Designing a minibinder against hydroxyisourate hydrolase

The site considered here, on hydroxyisourate hydrolase from a Gammaproteobacteria bacterium, poses a problem of mixed chemistry. Aromatic and aliphatic side chains lie among histidines, arginines and a loop rich in polar groups. A binder must cover nonpolar surface while compensating any polar group that it deprives of water. All structures and outcomes described here are model predictions, not experimental results.

Target sequence: MATVSSHILDSFSGDHATGIRCQLFRLGKESDRQLVFDVKADGEGRISESVEIEKANRDARFELVIHNAAYFCMQSIDDDSIVETIVIRFAMADSHKRYHLPVMLSPHSYSTWWSS

Starting minibinder, 90 residues: GRRLADIAEDDPELAEVLREVFDRAEASGSPRPFTQISPDGDYLADMQRRYNDDGDPYYPVVIASRSDDDDHHLARVPADELRAILRARR

The predicted pose of the binder on its target:
Amino acid sequence: MATVSSHILDSFSGDHATGIRCQLFRLGKESDRQLVFDVKADGEGRISESVEIEKANRDARFELVIHNAAYFCMQSIDDDSIVETIVIRFAMADSHKRYHLPVMLSPHSYSTWWSS
Amino acid sequence: GRRLADIAEDDPELAEVLREVFDRAEASGSPRPFTQISPDGDYLADMQRRYNDDGDPYYPVVIASRSDDDDHHLARVPADELRAILRARR
């Protein structure tokens, strides 16, 4: 089992992005995306989900989709942002590893990073 | 979590990064965020100048460790208080 996790920090409010919607998709051969999970970040802006990686799927690509515009709308922040979601495409070659993809976001910008 | 004043006192390198971000945010007059990576690359700090309902300036402050997911700090600090914390002596 692999773990996909994030910690979403809201730099506009100076708080955790509580309740932000995050989805993981597995990319398929025919341009289809298979939904793996669809969750909301907890009270500390965190997600952590176990993902089964079968041997046949080791070369698969995944997309973590973070619904930032909807989140700011819930905060009563309505801007003309053209960025509706943040999408991080990545691979999980090791089925026993934690893949942590944190995001610091505001209405007009975001930063992401990884540790290796 | 740690208080911002404790971070500024205990970690001079991170305090310098916060001071540089704060100075840029104060000088710009713009409500856009200012983000800085610490010189050692371990921290990412973000500040944005905002105004409360009374028109007083304050800063949302986010500090995140790039290597330790549990080593972070989130605050909303009045601008005068933040200046005092970052410019404190002794």
């Amino acid at each position: 089992m692999a773990t996909v996790s994030s910690h979403i920090l809201d730099s506009f409010s100076g708080d955790h992005a509580t309740g932000i919607r995050c989805q993981l998709f597995r990319l398929g051969k025919e341009s289809d995306r298979q939904l793996v999970f669809d969750v909301k970040a907890d009270g500390e802006g965190r997600i952590s989900e176990s993902v089964e990686i079968e041997k046949a799927n080791r070369d698969a690509r995944f997309e973590l989709v973070i619904h930032n515009a909807a989140y700011f709308c819930m905060q009563s922040i309505d801007d003309d942002s053209i960025v509706e979601t943040i999408v991080i495409r990545f691979a999980m070659a090791d089925s026993h590893k934690r893949y942590h993809l944190p995001v610091m976001l505001s209405p007009h910008s975001y930063s992401t990073w990884w540790s290796s | 979590g740690r208080r911002l004043a404790d971070i500024a006192e205990d970690d001079p390198e991170l305090a310098e990064v916060l001071r540089e971000v704060f100075d840029r945010a104060e000088a710009s007059g713009s409500p856009r965020p200012f983000t800085q990576i610490s010189p050692d690359g371990d921290y990412l700090a973000d500040m944005q100048r905002r105004y409360n309902d009374d028109g007083d300036p304050y800063y949302p402050v986010v500090i995140a460790s790039r290597s330790d997911d549990d080593d972070h700090h989130l605050a909303r600090v009045p601008a005068d208080e933040l200046r005092a914390i970052l410019r404190a002596r002794r």

In the starting complex, the binder's strands lie against target L9, M104 and W113 and the target segment from S11 to H16, while an acidic binder loop meets target R46, R98 and H100. Each mutant introduces one or more swaps into the incumbent, the best design so far. Swaps always refer to binder residues.

1. In silico, the affinity of the L44Q, P60W and D69W mutant declines steeply relative to the starting design. In that design, binder L44 on strand 2 rests on target W113, binder P60 on strand 4 meets target F12 and S13, and binder loop residue D69 pairs with target R46 and R98. The mutant cannot be placed reliably, so its contacts are unknown. Lost nonpolar surface, crowding and lost charge pairing are all plausible causes.

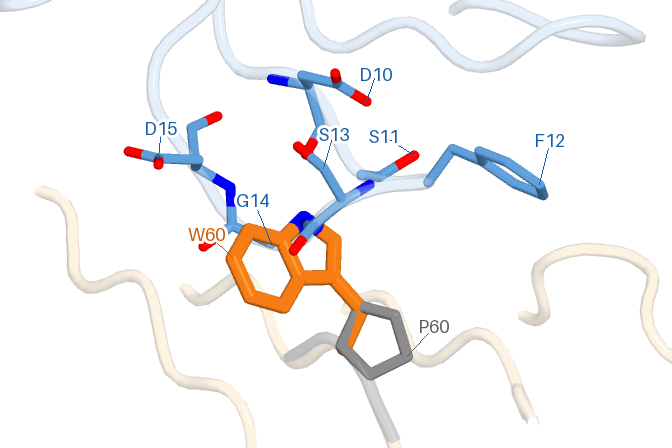
P60W is laid onto the earlier pose beside target D10 to D15, with the old side chain gray, the new one orange and target residues blue. Each close-up shows one of several predicted models, with close polar atoms joined by dashes; only those that persist from model to model count as bonds in the text.

2. Taken together, P33F, R50Q and L74R are predicted to disfavor binding strongly. Binder loop position 33 only grazes the target with either side chain. On binder strand 3, Q50 still lies against target F12 but lacks arginine's hydrogen bond to its backbone. On strand 5, binder R74 gives up leucine's contact with target L9 and gains a salt bridge to target D15 and a hydrogen bond to H16. These polar gains apparently fail to cover the losses, although no swap can be blamed individually.

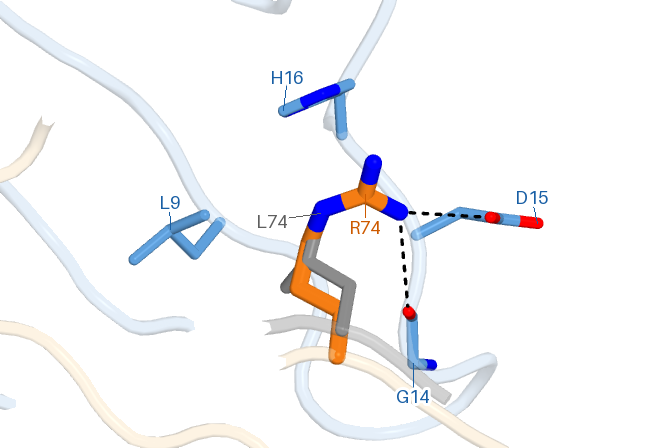
L74R is shown with target L9, G14, D15 and H16.

3. Where A64L, R66L and D69Y are made, the binder's predicted affinity falls sharply. Binder positions 64, on strand 4, and 66, in the following loop, both stay on target W113, and the leucine at 64 also reaches target L9. Binder Y69 keeps the backbone hydrogen bond to target R46 and adds a bond to target S115, but forfeits the salt bridges to target R46 and R98 and the hydrogen bond to H100. Removing an acid from this basic patch is a likely cost, though it is not isolated here.

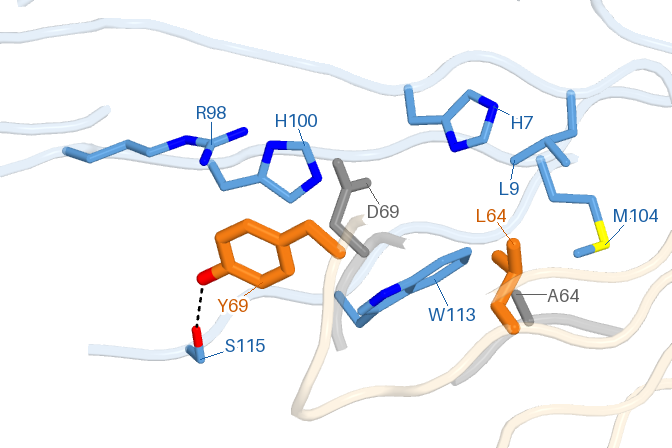
D69Y and A64L are shown with target H7, L9, R98, H100, M104, W113 and S115.

4. Carrying P60Q, the binder forms a modelled interaction far weaker than the incumbent's. Glutamine hydrogen bonds to the backbone of target S11 but abandons proline's packing against target F12 and S13. Binder Q48 and R50 also cease to pack against target F12, with the former now bonding to target S11. The added hydrogen bonds seem a poor exchange for the original fit around the aromatic ring.

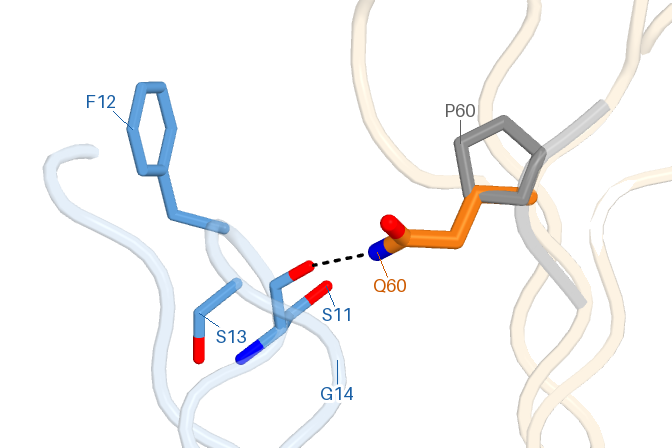
P60Q is shown beside target S11 to G14, with the old binder laid onto the new pose.

5. The computed affinity of the P60H, A64N and A75H mutant drops far below the incumbent's. The swaps replace the proline beside target F12, put a polar amide where alanine meets target W113, and enlarge a strand 5 residue that only brushes target G14. No dependable pose emerges, so contacts cannot show which change matters most.

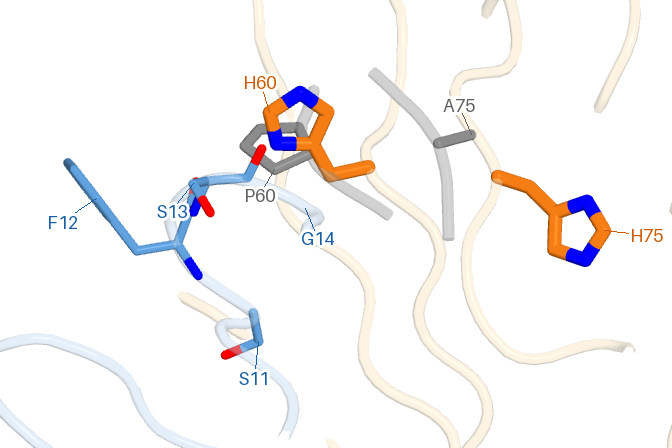
P60H and A75H are shown with target S11, F12, S13 and G14.

6. Taken on its own, P60A appears in the model to disfavor binding heavily. Alanine merely skims target S11 to G14, whereas proline sits firmly against target F12 and S13. Since a smaller residue fares badly, as glutamine does, crowding cannot be the whole explanation. Proline probably supplies both a compact nonpolar surface and a backbone constraint suited to this target loop.

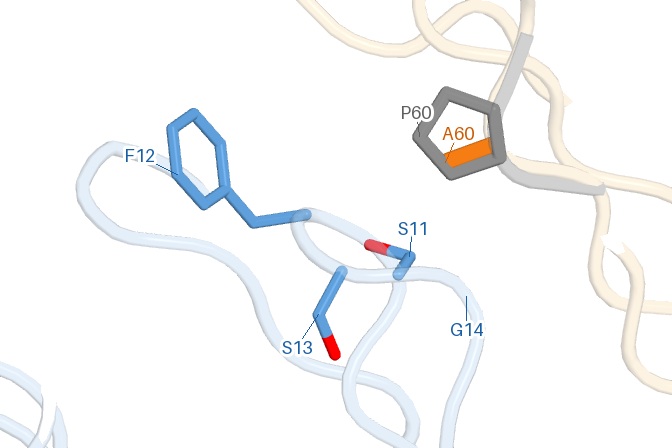
P60A is shown against target residues S11 to G14.

7. With A64G, S67P and R76W in place, predicted affinity plunges. In the incumbent, binder A64 touches target W113, and binder loop residue S67 has no consistent partner. Binder R76, on strand 5, lies against target S13, bonds to the target G14 backbone and pairs with target D15. The mutant's placement is uncertain. Glycine and proline may disturb the binder's backbone, and tryptophan cannot preserve the salt bridge.

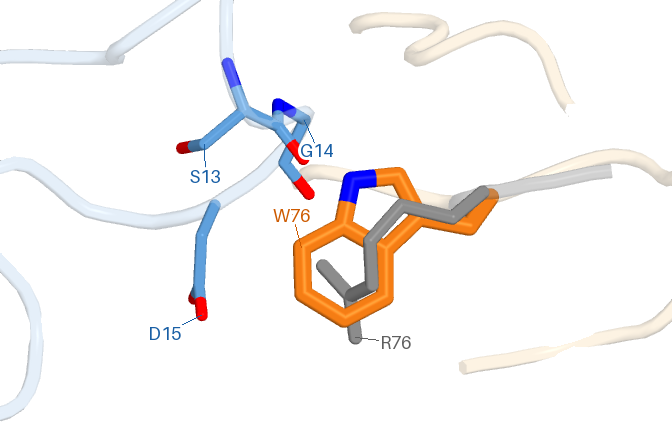
R76W is laid onto the earlier pose beside target S13, G14 and D15.

8. Carrying R76S, the binder is expected to hold the target more weakly than the incumbent, still the starting design. Serine hydrogen bonds to the backbone of target S13 but loses arginine's links to target G14 and D15. Elsewhere, binder D69 loses its salt bridge to target R98. Serine may simply be too short to engage this loop fully.

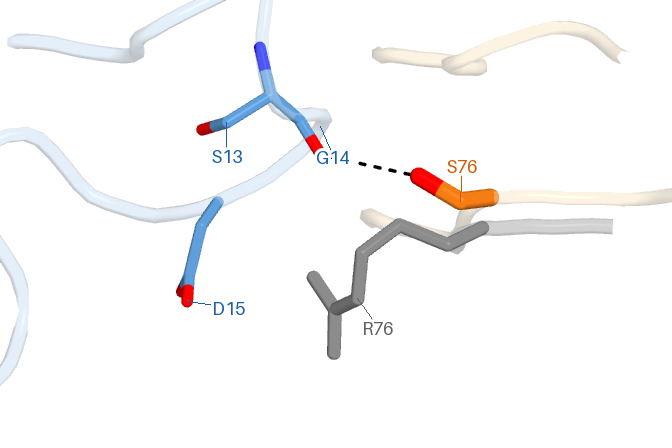
R76S is shown with target S13, G14 and D15.

9. In silico, the affinity of the Q48V, R66M and R76Q mutant improves over the incumbent's, and all three swaps are carried forward. On strand 2, binder V48 keeps the contact with target F12 and adds target S11. Binder M66 lies on target W113 as arginine did, but without a charge. Binder Q76 gives up the salt bridge to target D15 and bonds to the backbone of both target S13 and G14. Binder V62 also gains contact with target G14, and binder D69 a hydrogen bond to target H7. Nonpolar partners for the aromatic rings and an amide for the loop backbone make chemical sense, but the credit cannot be divided.

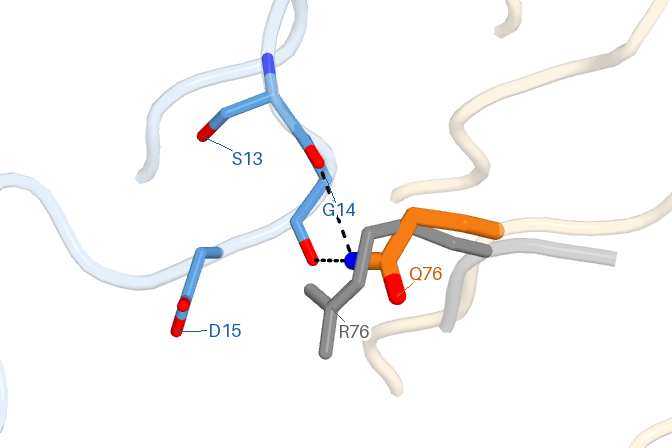
R76Q is shown beside target S13, G14 and D15.

10. By itself, Q76D is predicted to disfavor binding. The hydrogen bonds to the backbone of target S13 and G14 vanish, leaving a glancing contact with S13, and binder D69 loses its bond to target H7. Aspartate is shorter than glutamine and its charged side chain cannot donate a hydrogen bond. Repulsion from nearby target D15 may add to the cost.

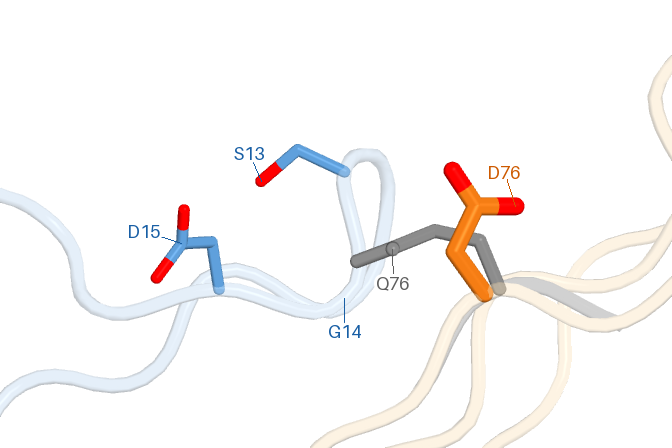
Q76D is shown with target residues S13 to D15.

11. Where P33L, L44A and V48E are made, modelled affinity falls a long way. In the incumbent, binder P33 is peripheral, while binder L44 covers target M104 and W113 and binder V48 meets target S11 and F12. The mutant has no trustworthy pose. Shrinking one nonpolar side chain and charging another could plausibly undermine the hold of strand 2 on both patches.

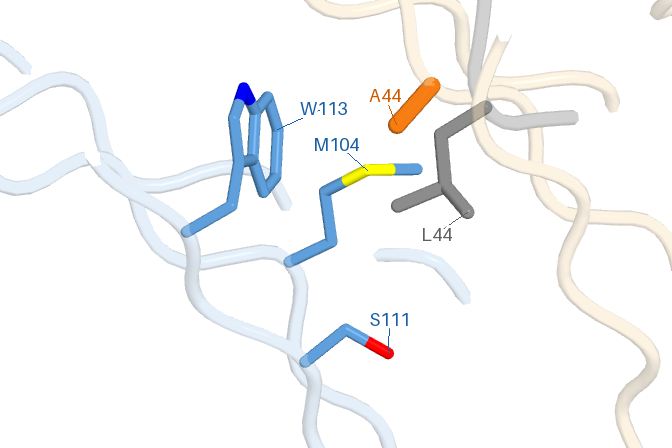
L44A is shown with target M104, S111 and W113.

12. Bearing P60H alone, the binder forms a predicted interaction much weaker than the incumbent's. Histidine retains packing against target F12 and S13, extends it to target G14, and hydrogen bonds to the backbone of the first two. These contacts do not explain the decline. Alongside the glutamine and alanine mutants, the result suggests that proline's shape or rigidity is what counts.

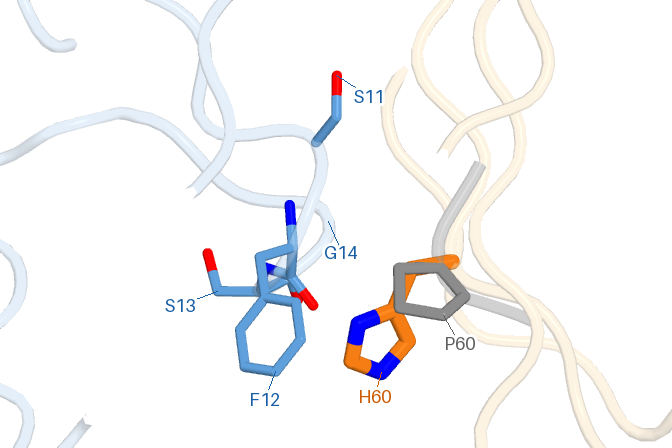
P60H is shown beside target S11, F12, S13 and G14.

13. The computed affinity of the P33A, R50E and A75V mutant declines severely relative to the incumbent, and its position on the target is unresolved. Binder P33 and A75 make only marginal contacts beforehand, whereas binder R50 lies against target F12 and bonds to its backbone. The charge reversal is therefore the natural suspect, but both mutants that replace this arginine also alter binder P33, so its role remains an inference.

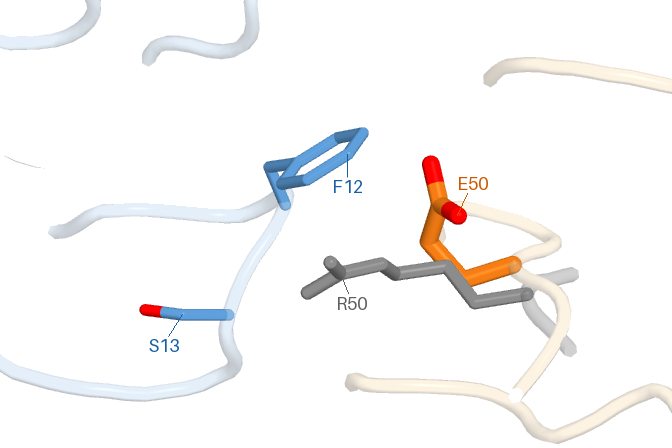
R50E is shown with target F12 and S13.

14. As a group, L44F, M66I and D69N appear in the model to disfavor binding greatly. No reliable complex is available to inspect. Phenylalanine and branched isoleucine might fit around target W113 less well than leucine and flexible methionine. Asparagine preserves the size of binder D69, which sits against target H7 and H100, but lacks the charge for its salt bridge to target R46.

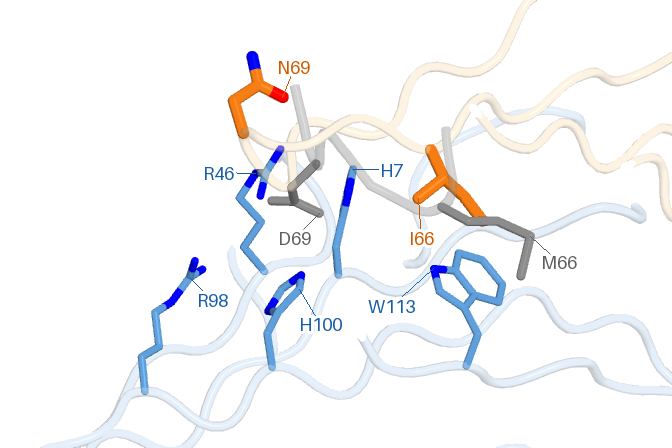
D69N and M66I are laid onto the earlier pose near target H7, R46, R98, H100 and W113.

15. Once M66L, L74Y and Q76R are made, predicted affinity drops. Binder L66 stays on target W113. Binder Y74 keeps leucine's contacts with target G14 to H16, adding packing against target L9 and a hydrogen bond to H16. The restored arginine bonds to the backbone of target G14 but not S13, and does not recover its salt bridge. Binder H72 also leaves target H16. With gains and losses mixed, the contacts identify no single cause.

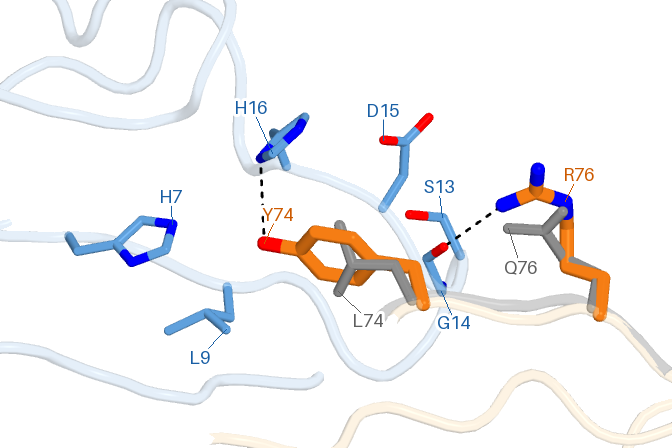
L74Y and Q76R are shown with target H7, L9 and S13 to H16.

16. Carrying D46S, the binder forms a modelled interaction far stronger than the incumbent's, and the swap is kept. On strand 2, binder D46 hydrogen bonds to target S11 and presses against both it and target M104, whereas serine scarcely reaches either. Binder P33 now settles against target S11, while binder V48 loses that contact, binder D69 its bond to target H7, and binder H72 its packing against target H16. The contacts alone do not account for the gain. One reasonable inference is that serine avoids the cost of burying a carboxylate beside a nonpolar methionine.

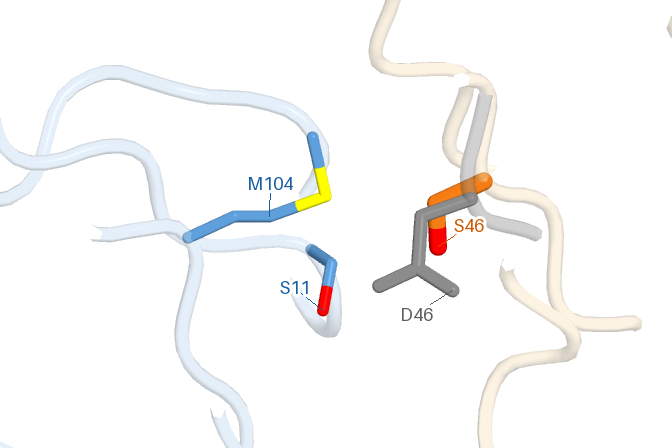
D46S is shown with target S11 and M104.

The best design overall is mutant 16, which combines D46S, Q48V, R66M and R76Q. Its interface is confidently modelled, and its predicted binding is far better than that of the starting design.

Final sequence: GRRLADIAEDDPELAEVLREVFDRAEASGSPRPFTQISPDGDYLASMVRRYNDDGDPYYPVVIASMSDDDDHHLAQVPADELRAILRARR

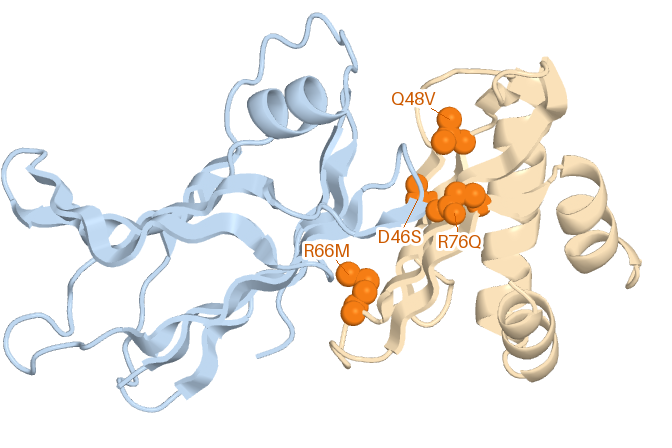
The whole final complex is shown with the target pale blue, the binder pale orange and the side chains that differ from the start as orange spheres.

The predictions favor a binder with an uncharged center and polar interactions around it. Target F12 is best met by binder P60, supported by P33, V48 and R50. The evidence for proline at 60 is especially firm, since alanine, glutamine and histidine each lower predicted affinity sharply on their own. Target L9, M104 and W113 are covered by small to medium nonpolar side chains, namely binder L44, V62, A64, M66 and L74, although none is tested in isolation. At binder position 46, small, neutral serine is strongly preferred to aspartate.

Around this center, the predictions favor a long hydrogen bond donor at binder position 76, such as glutamine, which reaches the backbone of target S13 and G14. They also support keeping binder D69 and D70 opposite the basic patch of target R46 and R98, with the caveat that the first changes only alongside other swaps and the second never changes. The features to avoid, on this computed evidence, are replacement of binder P60, an acid against target M104, a short side chain at binder position 76, and probably any trade of nonpolar fit or loop charge for extra hydrogen bonds.